# Design review: a minibinder against phosphopantetheine adenylyltransferase

The target was phosphopantetheine adenylyltransferase from Pyrococcus abyssi.

Target sequence: MMKFKKVVVGGTFDRLHLGHKALLRKAFEVGKIVYIGLTSDDMVKNKPYAEKILPYERRLKDLIEFLEVNNFRRYRIIKINNAIGFTTRIRSLEAIVVSEETYKGALLVNRAREEVGLRPLEIIVIPIIKSKLGDKISSSLIRAGLIDPFGNPIKRE

Starting binder sequence: SWEELFLAFLDSVEEKGPDALEGQEAAFEELEDNKDDNRALHDSFRGDLKEALDLARAGNYDEARELVEEVKEDFEEVKDIFAEQ

A model of the two together, with the target as the first chain:
């Protein structure tokens, strides 16, 4: 039996890499139902290399394909326009899964929940996922063309 | 509204069992929001009900009933999000 009934995870999930997959796998490991906050195009327009971020519909499609291939079945995907998103609207959420880099977002969520009379979520932190060479894997590095989704360097000239 | 009809459908499935699922897919398609933002969320709820139907058809009636009750409870919490998207 999973430890939590409902967990939340959020992200842009652009060009799904090992770090995204680890985050999602952890959420489905501990949660019976996983709520996935998927950032709108407007929310991400100011990110580094934002013009290379896949449109929401493509990020959604790629996310669903990953979930289906891994037989992750109990989930809700909801578009979010800010870091708090729907987390103040669903009283029964119990936990939020974040990486070390996104931990501050979980603090913002819990502050917002307390302001509307909801209990704070348990914060589950996974470590940053690194390539076989030890480098951090991030979507911005992939968008810059410096690494692939496995964290391997691109371009050797 | 989609939400009102979905709740009525859940009540029907709880009362009548898996036969209530047949013929409802077309009604849900007609009621889908023009906004693509809601389609994935609608599909996730329909997927859970399909799982409940599969459980019931395999003879796992208690598990199917429990899943339908969970889906209804979950939907009641999120239905206002549909209206905002």
């Amino acid at each position: 039996m999973m430890k939590f009934k409902k967990v939340v995870v959020g992200g842009t999930f652009d060009r799904l890499h090992l770090g995204h997959k680890a985050l999602l796998r952890k959420a489905f490991e501990v949660g019976k139902i996983v709520y996935i906050g998927l950032t709108s195009d407007d929310m991400v327009k100011n990110k580094p290399y934002a013009e290379k971020i896949l449109p929401y519909e493509r990020r959604l499609k790629d996310l669903i394909e990953f979930l289906e291939v891994n037989n992750f079945r109990r989930y809700r995907i909801i578009k979010i326009n800010n870091a708090i998103g729907f987390t103040t609207r669903i009283r029964s959420l119990e936990a939020i899964v974040v990486s070390e880099e996104t931990y501050k977002g979980a603090l913002l969520v819990n502050r917002a929940r307390e302001e509307v009379g909801l209990r704070p979520l348990e914060i589950i932190v996974i470590p940053i996922i690194k390539s076989k060479l030890g480098d951090k894997i991030s979507s911005s590095l992939i968008r810059a063309g410096l690494i692939d989704p496995f964290g391997n360097p691109i371009k050797r000239e | 509204s989609w939400e009102e009809l979905f709740l009525a459908f859940l009540d029907s499935v709880e009362e009548k069992g898996p036969d209530a699922l047949e013929g409802q897919e077309a009604a849900f398609e007609e009621l889908e929001d023009n906004k693509d933002d809601n389609r994935a969320l609608h599909d996730s709820f329909r997927g859970d009900l399909k799982e409940a139907l599969d459980l019931a058809r395999a003879g796992n009636y208690d598990e199917a009933r429990e899943l339908v009750e969970e889906v209804k409870e979950d939907f009641e919490e999120v239905k206002d999000i549909f209206a905002e998207q």

All structures and effects on binding described here were computed predictions, not measurements.

## 1. p.Leu7Glu and p.Asp37Phe

Binder Leu7, in helix 1, had no stable target contact, while Asp37, in helix 2, formed a salt bridge with target Lys79 but lay near target Glu57. The modelled interaction got stronger, and this variant became the working design. Neither new residue engaged the target, but binder Ser44 gained hydrogen bonds to target Arg76 and the Ile77 backbone. Relieving repulsion from Glu57 may have helped the binder settle.

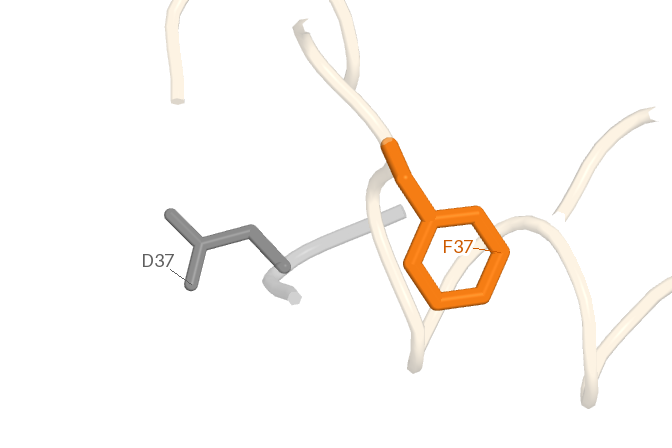
The p.Asp37Phe swap, with the old side chain in gray overlaid on the new in orange; target residues, blue in other close-ups, are too distant to appear. The close-ups each come from a single predicted structure, whose polar contacts are dashed; only those that persist from model to model count as bonds in the text.

## 2. p.Arg39Lys and p.Phe45Tyr

In binder helix 3, Arg39 had no regular partner and Phe45 rested against target Arg76. The variant scored slightly above the working design, and both swaps were kept. Tyr45 preserved the packing and added a hydrogen bond to Arg76, making its hydroxyl the likelier source of the gain.

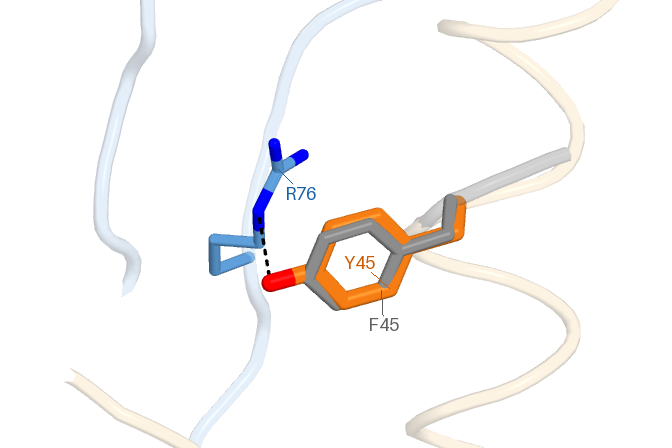
The p.Phe45Tyr swap beside target Arg76.

## 3. p.Glu51Leu and p.Ala56Leu

Further along helix 3, Glu51 formed a salt bridge with target Arg73, and Ala56 made no lasting contact. This pair was expected to give a weaker binder and was dropped. Leu51 lay against target Arg73 and Arg74, while binder Asp43 lost target Ile64 and Tyr75. The cost may have come from that rearrangement or from the missing charge pair.

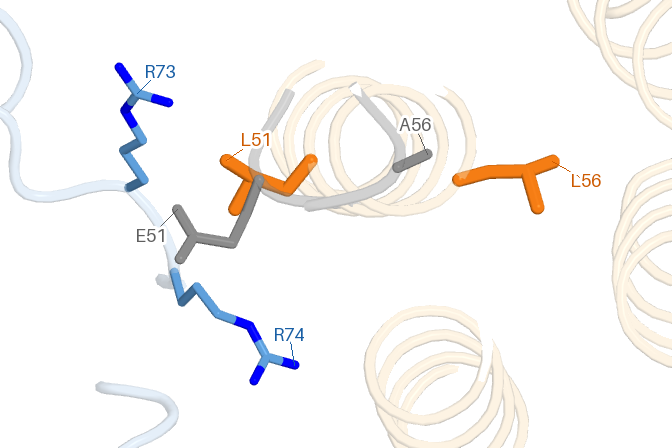
The p.Glu51Leu and p.Ala56Leu swaps with target Arg73 and Arg74.

## 4. p.Leu49Ile and p.Glu51Leu

Binder Glu51, the partner of target Arg73, was now replaced along with Leu49, a noncontacting helix 3 residue. Predicted binding was about the same, so the working design stood. Leu51 only grazed target Arg73 and Arg74. New packing of binder Ile81 and Phe82 against target Phe86 and Ile77, respectively, may have offset the lost salt bridge.

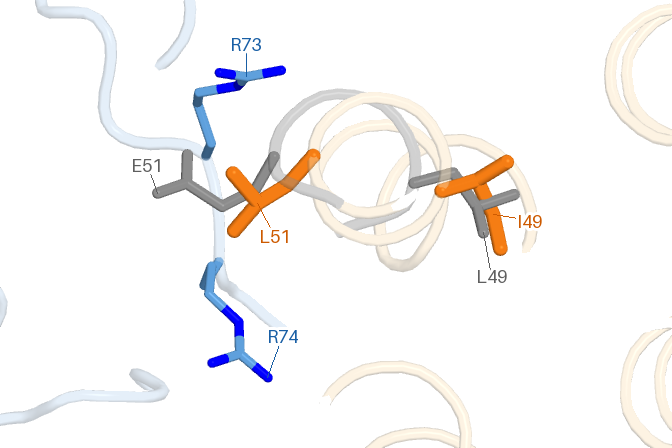
The p.Glu51Leu and p.Leu49Ile swaps with target Arg73 and Arg74.

## 5. p.Gln24Tyr, p.His42Tyr, p.Asp43Glu and p.Val71Leu

Binder Asp43, in helix 3, touched target Ile64 and hydrogen-bonded through its backbone to target Tyr75. Val71, in helix 4, brushed target Arg74, while binder Gln24 and His42 had no partners. The variant scored about level with the working design and was set aside. Glu43 retained both contacts but approached the like charge of target Glu68. Added packing around target Leu60 perhaps balanced this and the loss of binder Glu70's salt bridges.

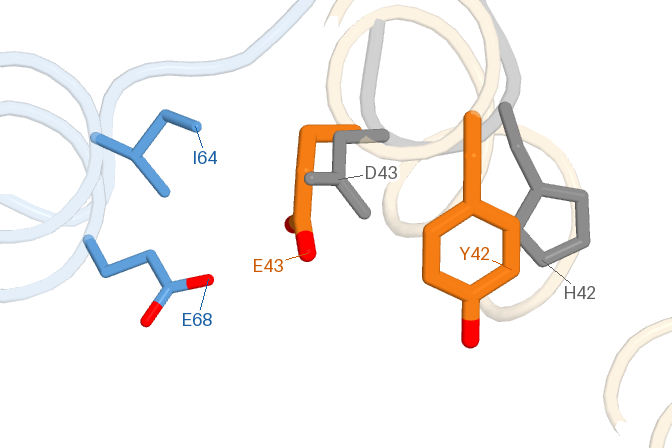
The p.Asp43Glu and p.His42Tyr swaps with target Ile64 and Glu68.

## 6. p.Lys50Trp and p.Asp74Tyr

Binder Lys50, in helix 3, skimmed target Arg73. Asp74, in helix 4, paired with target Lys6 and Arg76 and hydrogen-bonded to target Tyr35. The modelled interaction probably got weaker, and neither swap was kept. Trp50 stayed peripheral, and Tyr74 leaned on Tyr35 and Arg76. Ring packing seemed an incomplete substitute for a carboxylate between two positive charges.

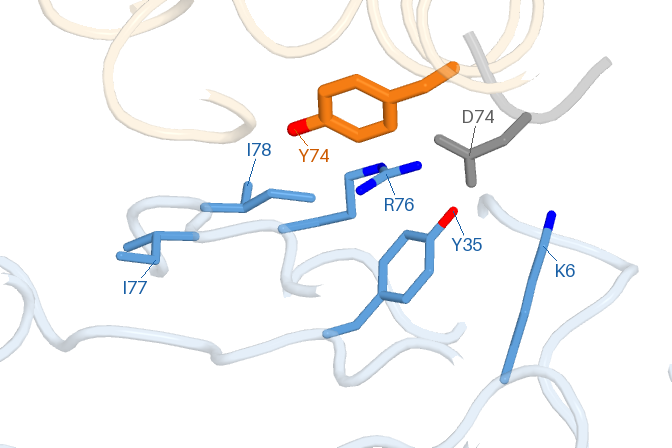
The p.Asp74Tyr swap among target Lys6, Tyr35, Arg76, Ile77 and Ile78.

## 7. p.Lys50Tyr and p.Leu67Gln

Binder Lys50 lay just within reach of target Arg73, and Leu67, in helix 4, sat against target Arg74. Scoring below the working design, this variant was discarded. Both new residues kept those contacts, but binder Glu51 lost its salt bridge to Arg73. Polar glutamine may have suited the hydrocarbon stem of Arg74 less well than leucine did.

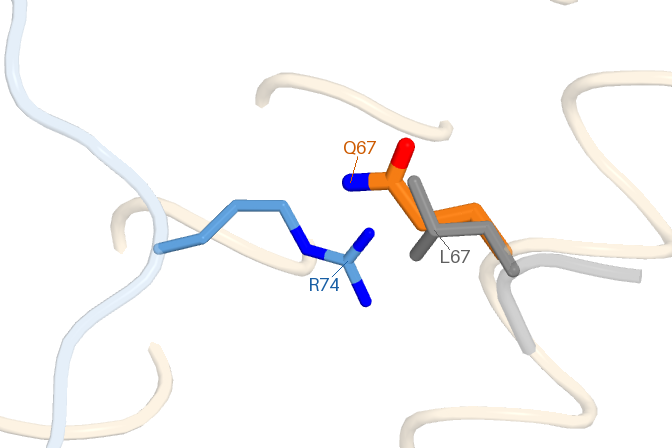
The p.Leu67Gln swap beside target Arg74.

## 8. p.Glu77His and p.Phe82Val

In binder helix 4, Glu77 paired with target Lys6, touched Ile90 and hydrogen-bonded to Arg91 and Ser92 in a target loop. Binder Phe82 covered target Ile78. The result was expected to be a far weaker binder and was not retained. His77 merely brushed target Arg89, and Val82 had no stable contact. Losing a polar network and a hydrophobic contact together likely explained the drop.

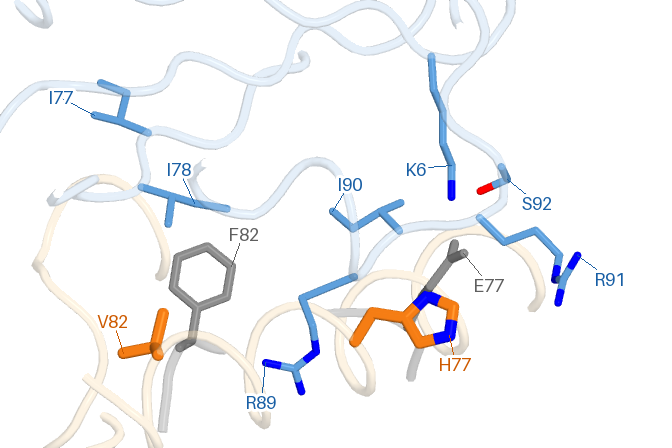
The p.Glu77His and p.Phe82Val swaps with target Lys6, Ile77, Ile78 and Arg89 through Ser92.

## 9. p.Phe37Gly and p.Glu51Leu

Binder Phe37 had no persistent target contact, whereas Glu51 paired with target Arg73. The modelled interaction weakened, leaving the working design unchanged. Leu51 lay along target Arg73 and Arg74, but binder Ser44 lost its bond to the target Ile77 backbone. Glycine, a poor helix former, may have loosened the end of helix 2.

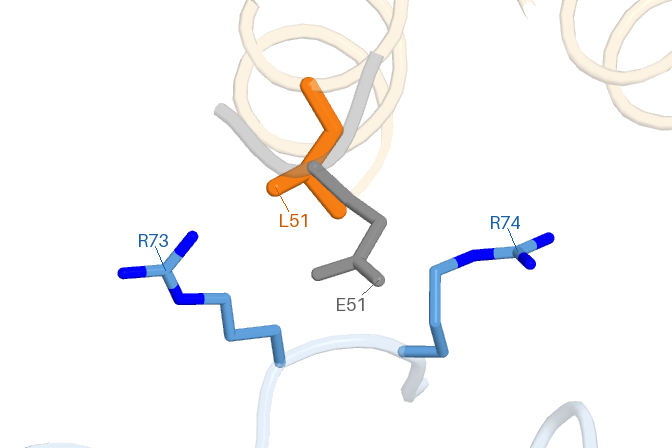
The p.Glu51Leu swap with target Arg73 and Arg74.

## 10. p.Glu51Leu and p.Glu70Asp

Both binder glutamates formed salt bridges: Glu51 with target Arg73, and Glu70, in helix 4, with target Lys32 and Arg74. The variant scored below the working design and was dropped. Leu51 touched Arg74, while the shorter Asp70 paired with target Lys5 instead. Taking an acidic partner from each of two adjacent arginines was a plausible cause.

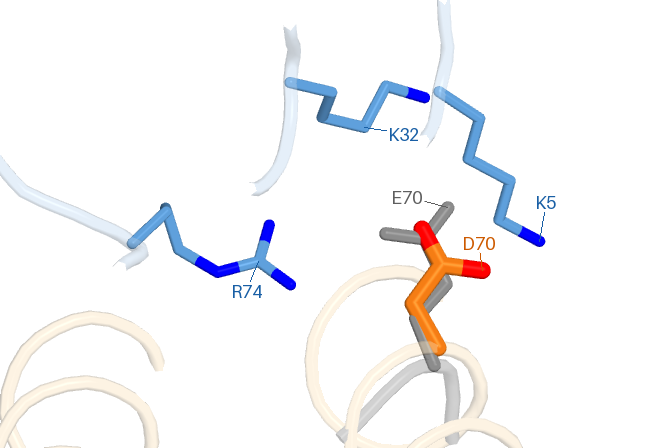
The p.Glu70Asp swap with target Lys5, Lys32 and Arg74.

## 11. p.Glu51Asp and p.Glu70Asp

The same binder glutamates, partners of target Arg73, Lys32 and Arg74, were both shortened with their charges intact. Predicted binding hardly moved, and the swaps were not adopted. Asp51 still paired with Arg73, and Asp70 bridged target Lys5 and Arg74. Shorter acids appeared tolerable when both arginines stayed engaged.

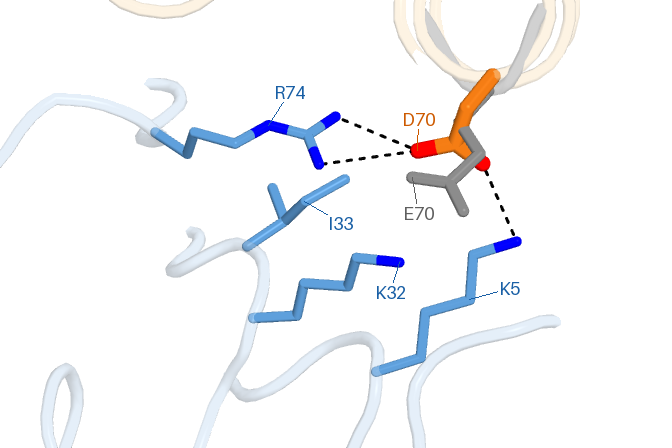
The p.Glu70Asp swap with target Lys5, Lys32, Ile33 and Arg74.

## 12. p.Ser44Glu and p.Gly47Trp

In binder helix 3, Ser44 nestled against target Arg76 and bonded to the Ile77 backbone, while Gly47 lightly touched target Arg73. The modelled interaction became far weaker, and the pair was rejected. Glu44 met target Tyr75 and Arg76 without the Ile77 bond, and Trp47 met Arg73, which lost its salt bridge to binder Glu51. The larger side chains probably crowded the helix away from its close fit.

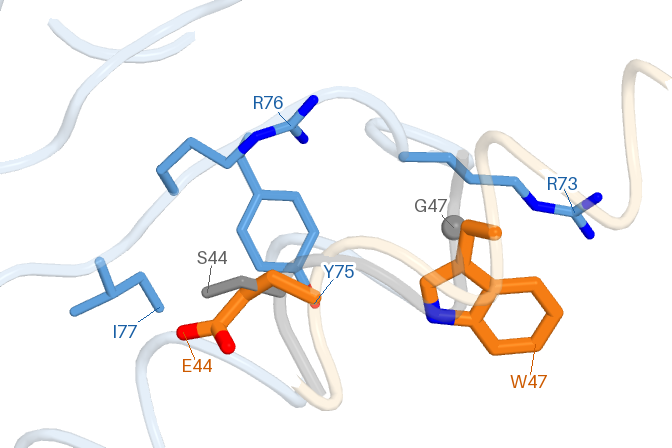
The p.Ser44Glu and p.Gly47Trp swaps with target Arg73, Tyr75, Arg76 and Ile77.

## 13. p.Ser44Tyr, p.Tyr45Glu, p.Asp74Tyr and p.Phe82Met

Binder Ser44, Tyr45 and Asp74 all contacted target Arg76, and binder Phe82 rested on target Ile78. This variant scored far below the working design and was abandoned. It could not be placed reliably on the target, so its contacts were unknown. Changing so much around Arg76 may have dismantled the center of the interface.

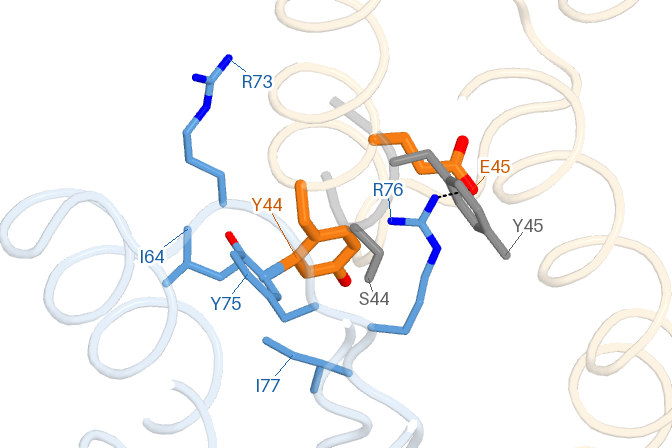
The p.Ser44Tyr and p.Tyr45Glu swaps with target Ile64, Arg73, Tyr75, Arg76 and Ile77.

## 14. p.Asp48Gln, p.Lys50Tyr, p.Asp80Glu and p.Gln85Asp

Binder Asp48, in helix 3, bridged target Arg74 and Arg76, and the terminal Gln85 bonded to the target Lys79 backbone. Binder Lys50 and Asp80 grazed target Arg73 and Arg89, respectively. A weaker binder was predicted, and the working design stayed. Gln48 still touched both arginines and Glu80 gained a backbone hydrogen bond to Arg89, but Tyr50 and Asp85 found no partner. Neutralizing position 48 and releasing Lys79 both plausibly contributed.

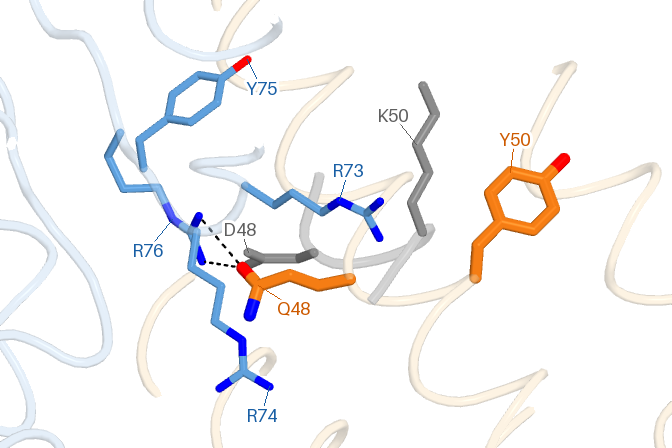
The p.Asp48Gln and p.Lys50Tyr swaps with target Arg73 through Arg76.

## 15. p.Leu31Met and p.Glu70Asp

Binder Leu31, in helix 2, had no lasting target contact, and Glu70 paired with target Lys32 and Arg74. The modelled interaction got weaker, so neither swap went forward. Met31 stayed off the interface, and Asp70 paired with target Lys5 and Lys32 but missed Arg74. Together with variants 10 and 11, this suggested that reaching Arg74 mattered more than pairing with either lysine.

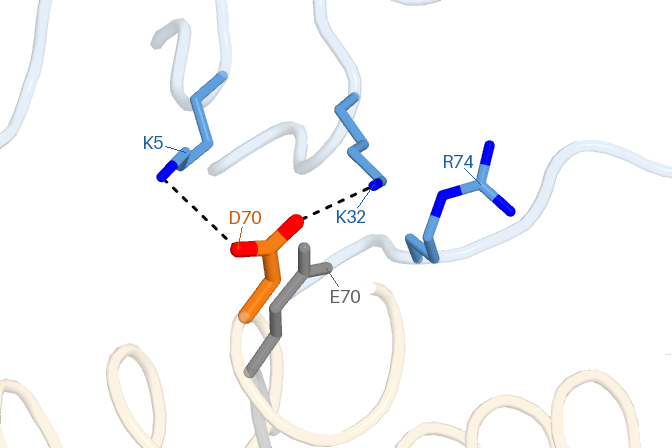
The p.Glu70Asp swap with target Lys5, Lys32 and Arg74.

## 16. p.Ala27Leu, p.His42Phe, p.Glu51Leu and p.Leu55Tyr

Of these binder residues, only Glu51 consistently engaged the target, at Arg73. Ala27 sat in helix 2, and His42 and Leu55 in helix 3. The variant scored above the working design and replaced it, carrying all four swaps forward. Leu51 lay against target Arg73 and Arg74, and the other three still had no partners, so the contacts did not explain the gain. Since no earlier Leu51 variant had improved, the accompanying swaps may have helped, perhaps by adjusting the binder's own packing.

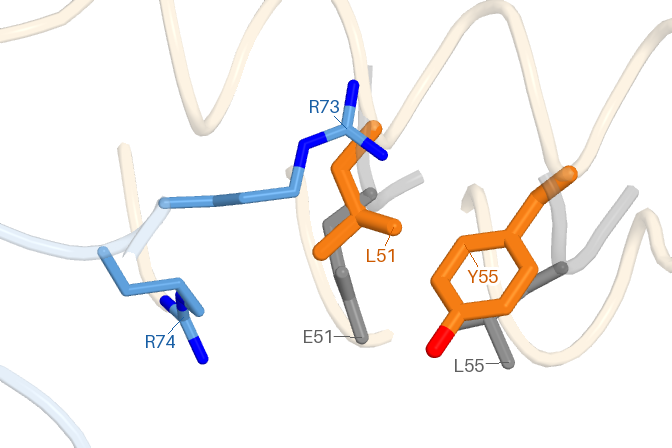
The p.Glu51Leu and p.Leu55Tyr swaps with target Arg73 and Arg74.

## 17. p.Glu7Leu, p.Gly23Tyr, p.Asp43Asn and p.Tyr45Phe

Binder Glu7 and Gly23 were off the interface, Asp43 touched target Ile64, and Tyr45 hydrogen-bonded to target Arg76. The modelled interaction was essentially unchanged, and the swaps were left out. Asn43 reached target Leu60 as well as Ile64, and Phe45 stayed against Arg76 without the hydrogen bond. The ring therefore seemed more important than its hydroxyl.

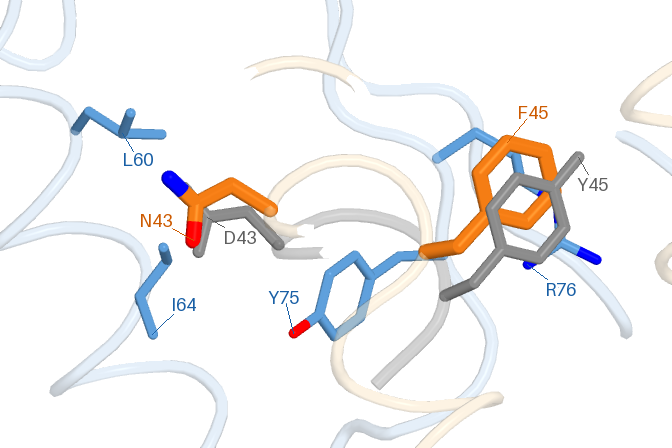
The p.Asp43Asn and p.Tyr45Phe swaps with target Leu60, Ile64, Tyr75 and Arg76.

## 18. p.Phe37Gln and p.Phe75Tyr

Neither binder Phe37, in helix 2, nor Phe75, in helix 4, made a stable target contact. The variant was expected to be a far weaker binder and was discarded. The new residues also lacked partners, yet binder Asp43 lost target Ile64 and binder Ser44 lost contacts with target Arg76. The effect appeared indirect, possibly because more polar side chains disturbed the helical bundle.

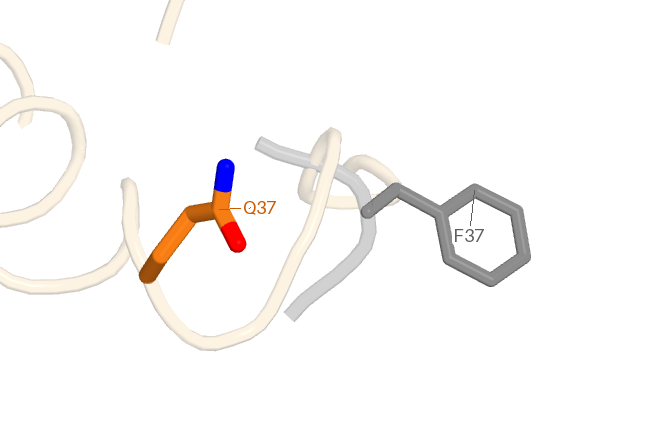
The p.Phe37Gln swap, with the old binder overlaid on the new pose and no target residue near enough to draw.

## 19. p.Asp43Trp and p.Tyr45Gln

Binder Asp43 rested on target Ile64, and Tyr45 held target Arg76 by packing and a hydrogen bond. The pair scored far below the working design and was not kept. Trp43 touched target Ile64, Glu68 and Tyr75, but Gln45 made no lasting contact. Losing the ring beside Arg76 was a likely cause, although tryptophan's bulk could also have contributed.

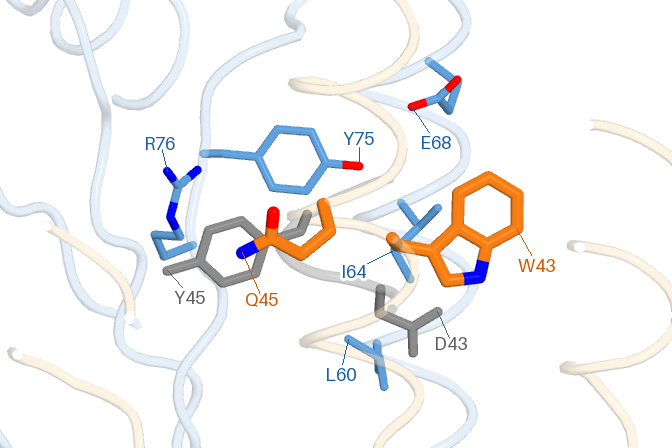
The p.Asp43Trp and p.Tyr45Gln swaps with target Leu60, Ile64, Glu68, Tyr75 and Arg76.

## The final design and what the predictions favored

Variant 16 was the best overall, with a confidently modelled interface that scored far above the start. It carried p.Leu7Glu, p.Ala27Leu, p.Asp37Phe, p.Arg39Lys, p.His42Phe, p.Phe45Tyr, p.Glu51Leu and p.Leu55Tyr.

Final binder sequence: SWEELFEAFLDSVEEKGPDALEGQEALFEELEDNKDFNKALFDSYRGDLKLALDYARAGNYDEARELVEEVKEDFEEVKDIFAEQ

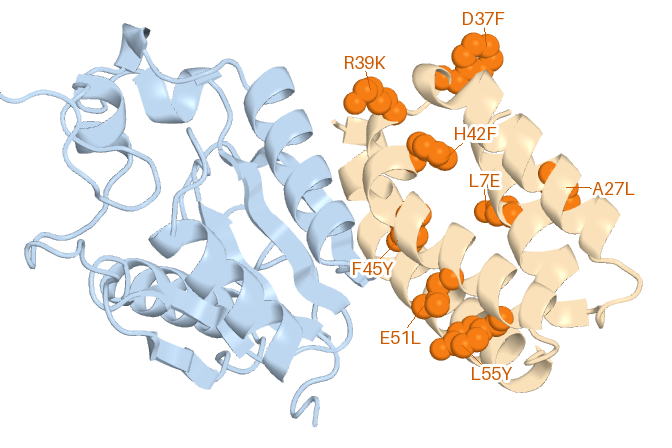
The final complex, with the target pale blue, the binder pale orange and side chains that differ from the start as orange spheres.

No swap was tried alone, so preferences at single positions remained inferences. The predictions favored acids on binder helices 3 and 4 facing the target's basic surface: Asp48 for target Arg74 and Arg76, Glu70 for target Lys32 and Arg74, Asp74 for target Tyr35 and Arg76, and Glu77 for target Lys6 and Ser92. Binder Arg46, Asp54 and Glu84, never varied, added salt bridges to target Glu68, Arg73 and Arg89, respectively.

They also favored small residues at binder positions 44 and 47, an aromatic ring at 45 against target Arg76, and leucine at 67 beside target Arg74. Hydrophobic binder Val78, Ile81 and Phe82 covered target Ile78 and Ile90, while binder position 51 accepted an acid or leucine depending on context.

The changes to avoid, by these predictions, were adding bulk at binder positions 44 and 47, neutralizing the acids at 48, 74 or 77, losing the ring at 45 or 82, and shortening Glu70 so that it missed target Arg74. Binder Phe37 and Phe75 also appeared worth preserving, even though neither held the target directly.